# Minibinder design against a bacterial DUF5615 domain-containing protein

Target sequence: MKLLLDENLPKGLKQHFPEHEIYTVRDMGWQGKKNGELLMLMMADNFNVLITFDKNLRHQQNFAKYPIAVLVLNAWGNSMPFLEPLLPQMRETLSRSLPTGATVVSLS

Starting binder: QQQEEEEEEEEEEEEEELIERFRERFEEMEREGLSELEKEEMLEYIAAMQRWFPNSPLFDYFLRKLQQ

In silico complex, binder last:
């Protein structure tokens, strides 16, 4: 799948998904784009999944408009030590067909 | 290459701030009490912090407090 890492996530996550085509917001030059604008850019560039730490995206946007799955990371923080424990579940979740809209990944 | 080096330097500065925020979060949760699920989450995070910060004795201390 073609994955986008939101700008509030560390680029160190990229190396953990070698089976996917993965880019950061910085890779694409989309820094500062807001939720709806970001999703529109992703559609135009054929992205399948947005990986984000921002739960507000789930509440603020109508995901039914966009054929993009959103993987929301539920952790204490967005630094690698907080996100590393989620990696096995993230990879398992991304190995499946994801529905349009938000899917939350947490430790438990 | 230079861009990659700059990003690595920024990540190192965040490590000290991350440790401080973990400590604050731990103390907050300890004051409020922990459920069994919250204890399991705390153990996972302590293990991750020990892997990332092996020279810090702080997480050994928190592990011992959690097991009391």
């Amino acid at each position: 799948m073609k994955l986008l890492l939101d700008e509030n996530l560390p680029k160190g996550l990229k190396q953990h998904f070698p089976e996917h085509e993965i880019y950061t917001v910085r890779d694409m030059g989309w820094q500062g784009k807001k939720n709806g604008e970001l999703l529109m850019l992703m559609m135009a560039d054929n992205f399948n999944v947005l990986i984000t730490f921002d739960k507000n995206l789930r509440h603020q946007q109508n995901f039914a408009k966009y054929p993009i799955a959103v993987l929301v990371l539920n952790a204490w923080g967005n630094s690698m030590p907080f996100l590393e424990p989620l990696l096995p579940q993230m990879r398992e979740t991304l190995s499946r067909s994801l529905p349009t809209g938000a899917t939350v990944v947490s430790l438990s | 290459q230079q861009q990659e080096e700059e990003e690595e330097e920024e990540e190192e500065e965040e490590e000290e701030e991350l440790i401080e925020r973990f400590r604050e979060r731990f103390e907050e949760m300890e004051r409020e009490g922990l459920s069994e699920l919250e204890k399991e989450e705390m153990l996972e995070y302590i293990a991750a912090m020990q892997r990332w910060f092996p020279n810090s004795p702080l997480f050994d201390y928190f592990l011992r407090k959690l097991q009391q």

None of these binders has been made or assayed, so every structure and binding effect is a prediction.

## 1. E4D+Y45F

Binder E4, in helix 1, has no stable contact. Y45, in helix 2, lies against target W76, F82, P85 and L107 and hydrogen-bonds to the W76 backbone. The pair is predicted to be deleterious, and the starting binder remains the current lead. No reliable pose emerges, but phenylalanine lacks the hydroxyl for that bond, a possible cause.

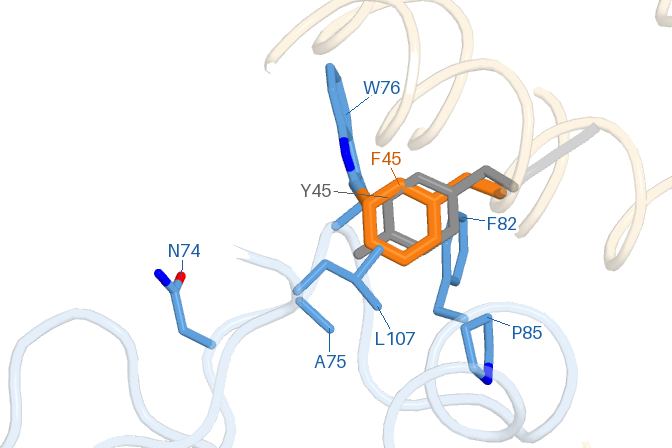
Y45F near target W76, F82, P85 and L107, with the old side chain gray, the new one orange and target residues blue. Dashes in these pictures mark polar contacts in a single prediction; a bond that most other predictions lack is treated as absent in the text.

## 2. E4Q+Y45A

The same positions change: E4, free of the target, and Y45, which spans target W76, F82, P85 and L107. The predicted effect is deleterious, and the binder's placement is uncertain. Alanine removes both ring and hydroxyl, probably leaving this hydrophobic patch uncovered.

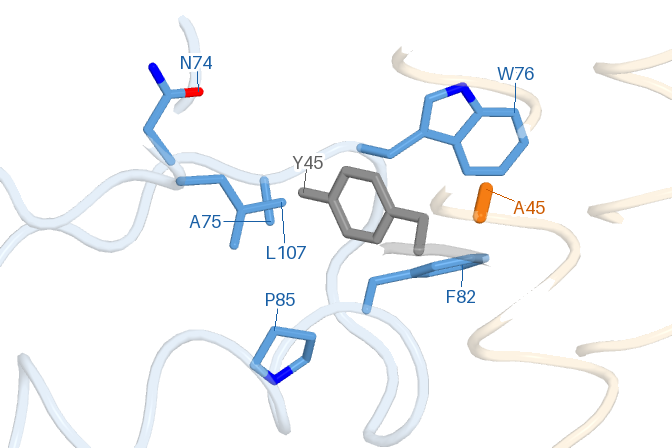
Y45A with target W76, F82, P85 and L107.

## 3. L18Y+A48I

Binder L18, in helix 1, rests on target S79, P81 and F82, while A48, in helix 2, meets target P85. Together the swaps are predicted to be deleterious. Both add bulk and could crowd the interface, though without a trustworthy pose neither can be singled out.

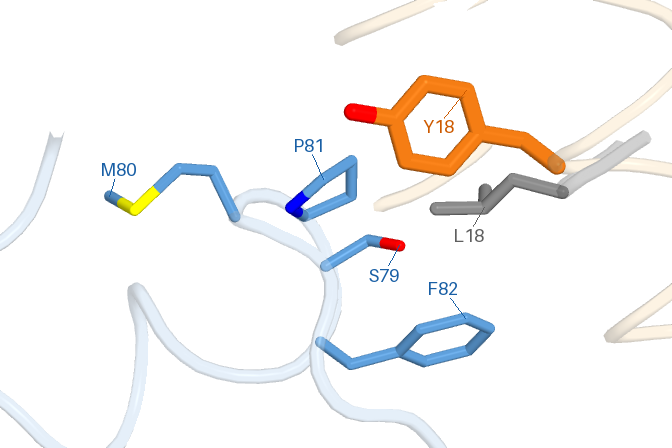
L18Y with target S79, P81 and F82.

## 4. E41D+R51Q

In helix 2, E41 leans on target L107 and R51 forms a salt bridge with target E84. This design is also predicted to be deleterious, and its binding geometry is unresolved. Aspartate shortens the reach toward L107 and glutamine gives up the charge that pairs with E84, so either could be responsible.

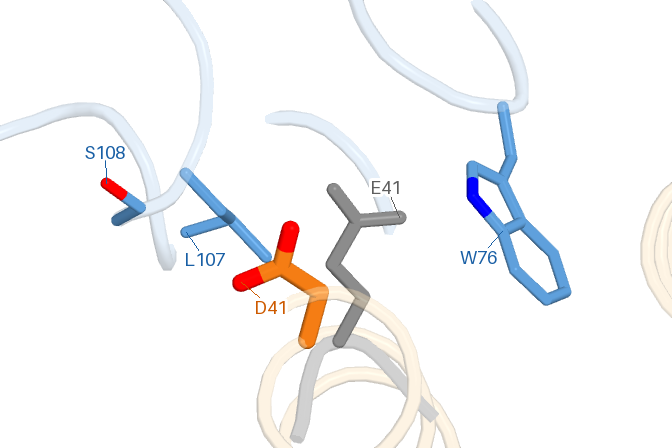
E41D with target W76, L107 and S108.

## 5. E40R+A48S

Binder E40, in helix 2, has no steady partner, and A48 sits against target P85. The swaps are predicted to be beneficial, and this design becomes the current lead.

S48 keeps the P85 contact and adds a hydrogen bond to the target's P81 backbone. R40 finds no lasting partner, while binder F22 loses target F82 and binder E44 loses target L107. A small hydroxyl reaching the backbone plausibly explains the gain, although the charge reversal at 40 may contribute.

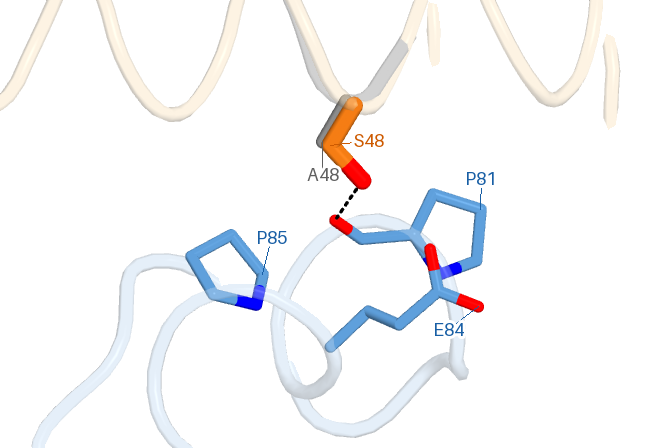
A48S with target P81, E84 and P85.

## 6. E41H+M42A

In the current lead, E41 touches target L107 and hydrogen-bonds to target W76. Its neighbor M42 also rests on W76. The prediction is strongly beneficial, and both swaps are carried forward.

H41 stays on L107 and hydrogen-bonds to the backbone of S108, the last residue of the target chain, while A42 only grazes W76. Binder R40 now bonds to the S108 backbone too, and F22 regains target F82, though L18 leaves target S79. Removing an acid near the chain's terminal carboxylate may help, as may extra room around W76, but the two effects are not separated.

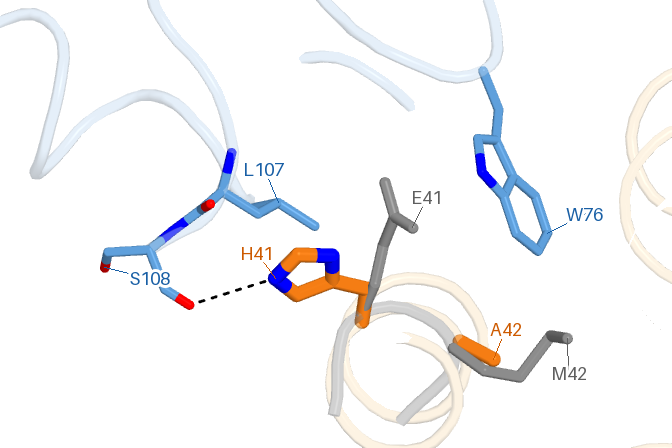
E41H+M42A with target W76, L107 and S108.

## 7. E44Q+K65R

Binder E44, in helix 2, only brushes target P85 and L107. K65, in helix 3, makes no stable contact. The pair is predicted to be beneficial and joins the current lead.

Q44 lightly touches target P85, L107 and S108, and R65 stays off the target. These contacts explain little, though losing another negative charge near the target's C-terminus may be favorable.

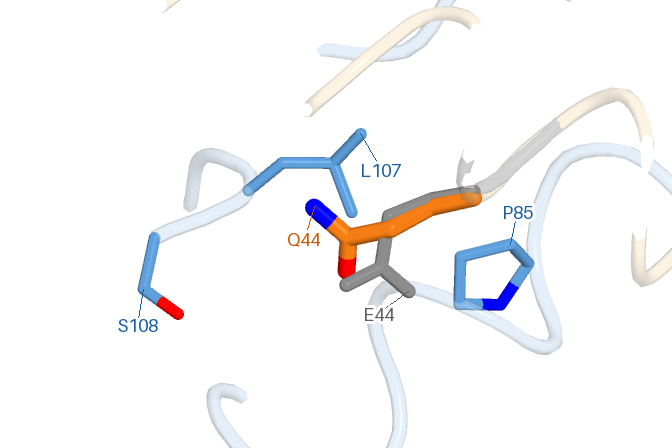
E44Q with target P85, L107 and S108.

## 8. R23K+F26Y

Both positions are in helix 1, where R23 has no steady contact and F26 lies on target W76. The predicted effect is neutral, so the current lead stands.

Y26 keeps the W76 contact, K23 gains none, and binder Q44 settles onto target L107. Either aromatic ring seems to serve at 26, with no evident use for the hydroxyl.

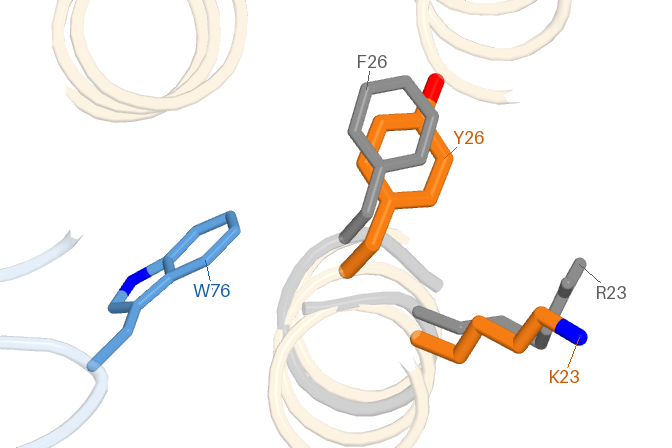
R23K+F26Y with target W76.

## 9. E38Q+M49L

In helix 2, E38 has no regular partner and M49 covers target P81 and F82. These swaps are predicted to be deleterious and are dropped.

L49 reaches P81 but not F82, and Q38 remains unengaged. Binder F26 loses target W76, while L18 picks up target S79 and Q44 target L107. Branched leucine may fit this surface less well than the longer, flexible methionine.

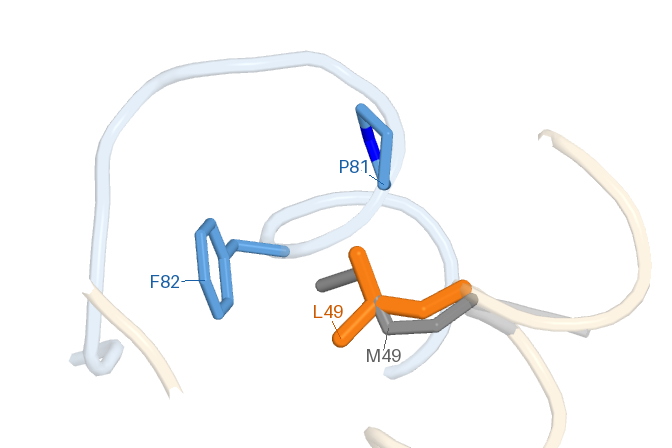
M49L with target P81 and F82.

## 10. L37Q+M49L

Binder L37, in helix 2, skims target S108, and M49 lies over target P81 and F82. Again the prediction is deleterious.

Q37 makes no lasting contact, L49 misses F82, and the shifts at binder positions 18, 26 and 44 recur. The same pattern with a different companion points to M49L as the likely cause.

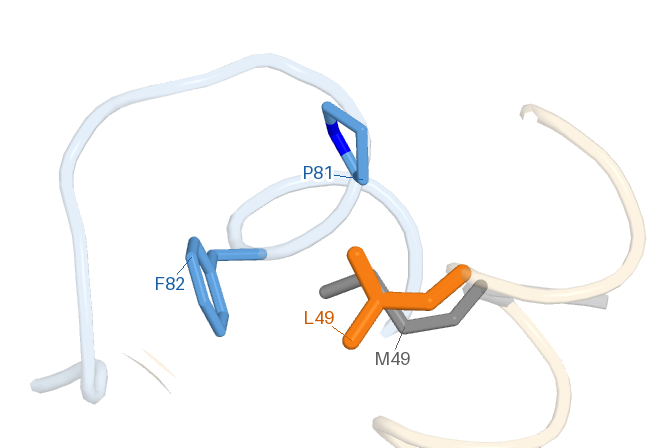
M49L with target P81 and F82.

## 11. Y45F+M49L

Binder Y45 bonds to the target's W76 backbone amid its hydrophobic contacts, and M49 meets target P81 and F82. The combination is predicted to be strongly deleterious.

F45 keeps tyrosine's packing and adds target A75, but the hydrogen bond is gone, as is the one from binder R40 to target S108. Binder A42 and Q44 gain contact with target W76 and L107, respectively. L49 retains F82 here, so any leucine penalty is not simply the loss of that contact. The drop exceeds that of the other M49L designs, suggesting that the Y45 hydroxyl matters.

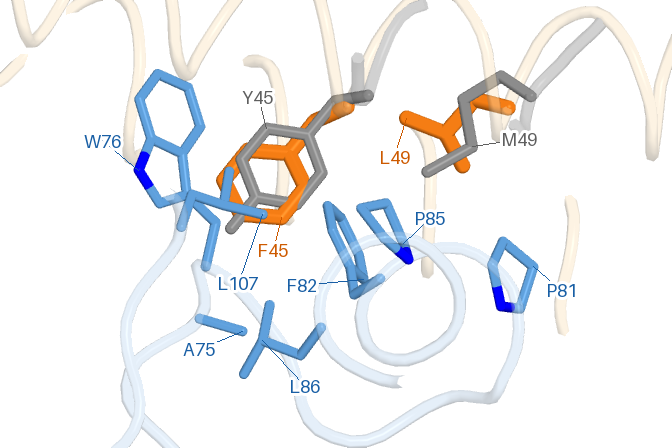
Y45F+M49L with target A75, W76, P81, F82, P85 and L107.

## 12. Q3M+I19V

Neither Q3 nor I19, both in helix 1, has a steady target contact. The design is predicted to be neutral and is not adopted. M3 and V19 are equally unengaged, consistent with some tolerance away from the interface.

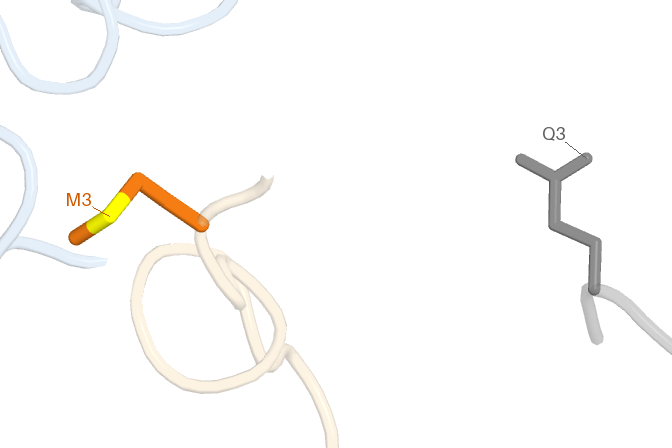
Q3M, with the old binder laid onto the new pose and no target residue close enough to draw.

## 13. L18M+F22A

Binder L18 touches target P81 and F82, and F22, one helical turn along, bridges target W76 and F82. Changing both is predicted to be deleterious.

M18 shifts to S79 and P81, and A22 keeps only F82. Binder R25 gains a bond to the target's W76 backbone and F53 reaches target P81. These additions apparently cannot make up for thinner coverage of the target's aromatic rings.

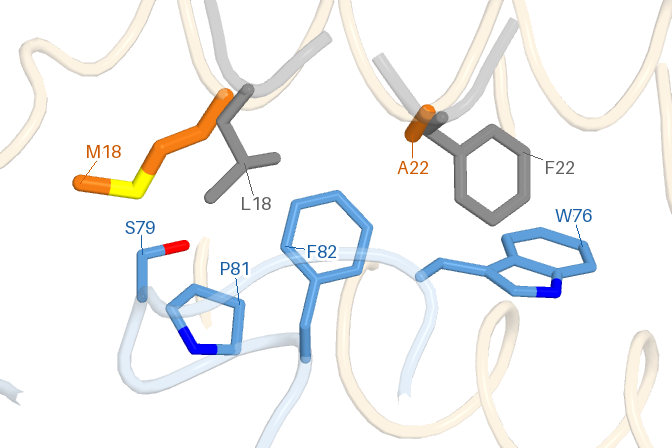
L18M+F22A with target W76, S79, P81 and F82.

## 14. R40M+Y45D

Binder R40 hydrogen-bonds to the backbone of target S108, and Y45 to that of target W76. A strongly deleterious effect is predicted, with no dependable pose. Methionine cannot make arginine's side-chain bond, and aspartate would put a charge against a hydrophobic patch, so both swaps are suspect.

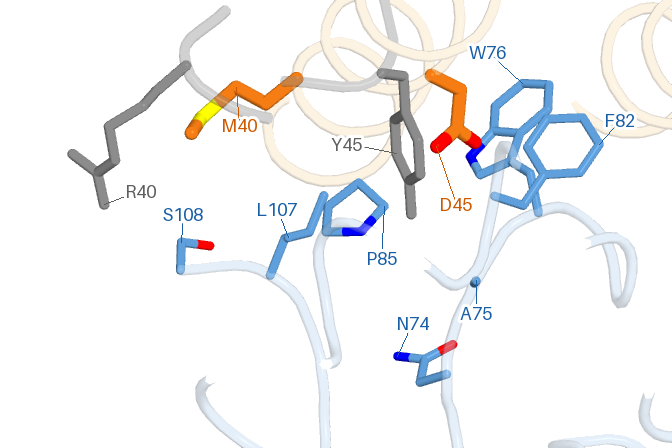
R40M+Y45D with target W76, F82, P85, L107 and S108.

## 15. R21M+Y45H

R21, in helix 1, lies along target W76 and F82 and, like binder Y45, bonds to the W76 backbone. This pair is predicted to be strongly deleterious.

M21 retains only F82 and H45 only W76, and neither keeps its hydrogen bond. Binder R25 bonds to that backbone instead, while F26 loses W76. Histidine is probably too short and polar to stand in for tyrosine, though R21M may share the cost.

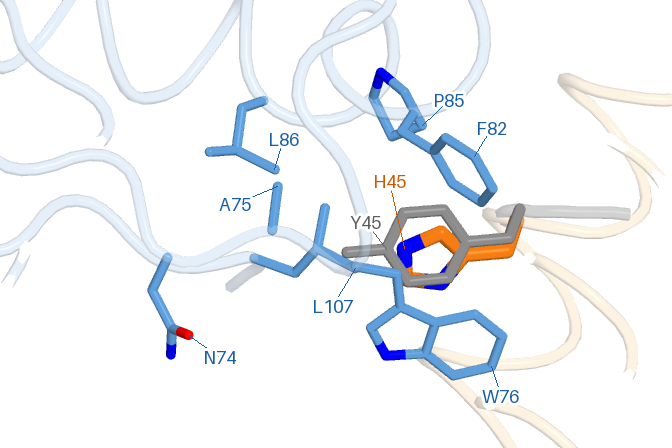
Y45H with target W76, F82, P85 and L107.

## 16. L18D+Y45D

Binder L18 covers target P81 and F82, while Y45 spans target W76, F82, P85 and L107. Introducing aspartate at both is predicted to be strongly deleterious.

D18 hydrogen-bonds to target S79 and keeps F82, and binder F53 takes up P81. D45 makes only glancing contact with W76, P85 and L107. Short, charged side chains are likely poor partners for this largely nonpolar surface.

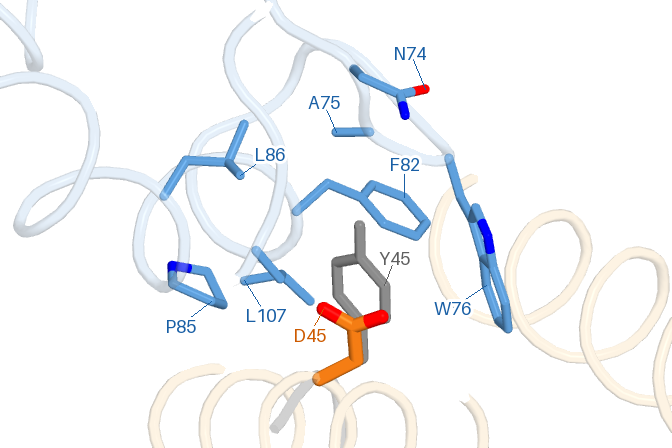
Y45D with target W76, F82, P85 and L107.

## 17. L18Y+F22M

Binder L18 and F22 share target F82, with L18 also on target P81 and F22 on target W76. The predicted outcome is strongly deleterious.

Y18 touches S79, P81 and F82, but M22 holds only W76. Binder F26 loses W76, and Q44 gains target L107. The bulkier tyrosine may displace helix 1, or methionine may fill the space less well than a ring.

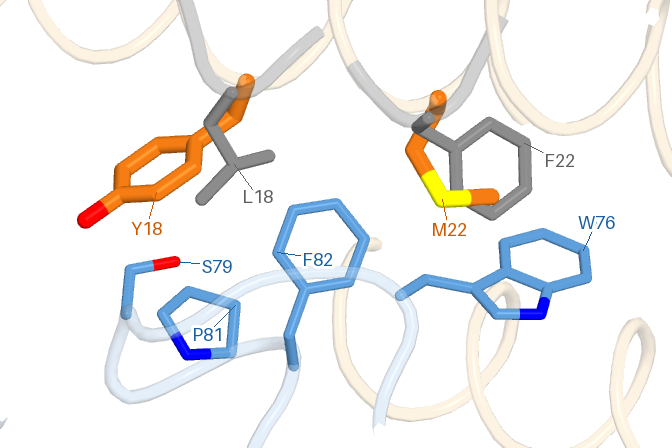
L18Y+F22M with target W76, S79, P81 and F82.

## 18. L18S+Y45T

Binder L18 sits on target P81 and F82, and Y45 both packs against and bonds to target W76. The swaps are predicted to be deleterious.

S18 trades its packing for a hydrogen bond to target S79, and T45 touches only F82. Binder A42 gains W76 and F53 gains P81. Threonine's hydroxyl presumably cannot reach as far as tyrosine's. The contacts do not explain why this costs less than some more conservative swaps.

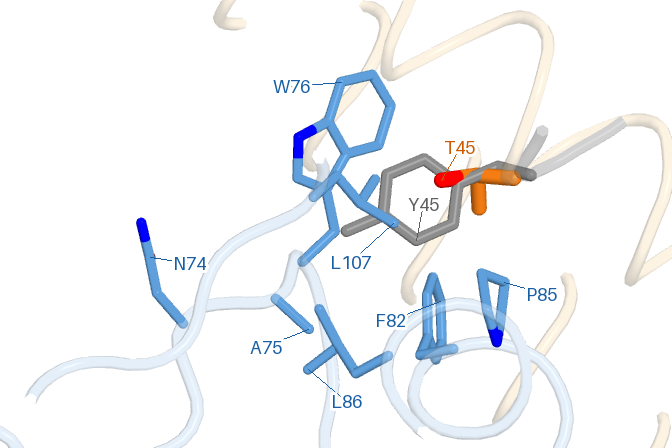
Y45T with target W76, F82, P85 and L107.

## 19. L18H+S48I

Binder L18 contacts target P81 and F82, and S48 touches target P85 while bonding to the P81 backbone. The design is predicted to be strongly deleterious, leaving the current lead in place.

H18 bonds to target S79 and keeps P81 but loses F82. I48 rests on both prolines without serine's hydrogen bond. Binder A42 gains target W76, F53 gains P81, and Y45 adds a bond to the F82 backbone. Even so, polarity at 18, bulk at 48 or both appear to suit the site poorly.

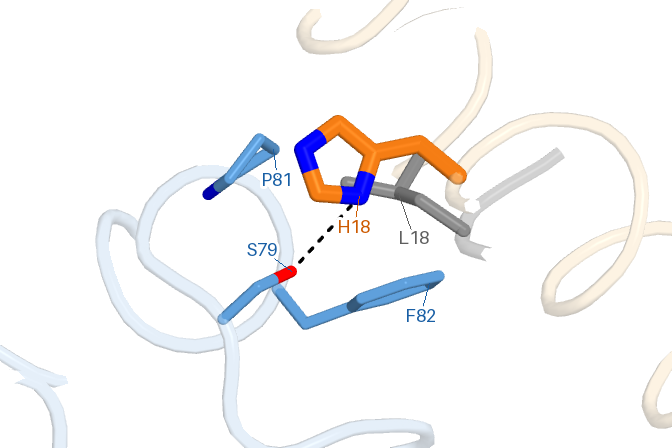
L18H with target S79, P81 and F82.

## The final design and what the target favors

Design 7 is the best overall, carrying E40R+E41H+M42A+E44Q+A48S+K65R. Its modeled interface is confident, and together the swaps are predicted to be strongly beneficial relative to the start.

Final binder: QQQEEEEEEEEEEEEEELIERFRERFEEMEREGLSELEKRHALQYIASMQRWFPNSPLFDYFLRRLQQ

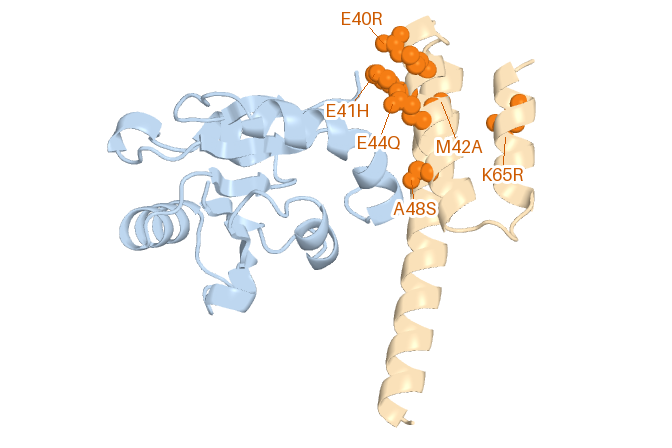
The final complex, with the target pale blue, the binder pale orange and side chains that differ from the start as orange spheres.

The predictions favor a binder that covers target W76, P81, F82 and P85 with nonpolar side chains and hydrogen-bonds to the nearby backbone. Tyrosine at binder position 45 does both, and every design replacing it fares worse, although each includes a second swap. Around it, the preferred residues are leucine at 18, phenylalanine at 22, methionine at 49, and phenylalanine or tyrosine at 26. Binder R25 and M29 also cover target W76, and W52 meets target M80, P81 and E84, but these are never varied.

The favored polar partners are binder R21 for the target's W76 backbone, a small S48 for its P81 backbone, and R51 for its E84. Near target L107 and S108, the predictions prefer binder R40, H41 and Q44 to glutamates, alongside a small A42.

The swaps to avoid, on these predictions, are those that shrink or add charge to binder positions 18 and 45, remove the ring at 22, put leucine at 49, or add bulk at 18 or 48. A hydrogen bond from position 18 to target S79 never rescues a design that gives up hydrophobic packing to make it.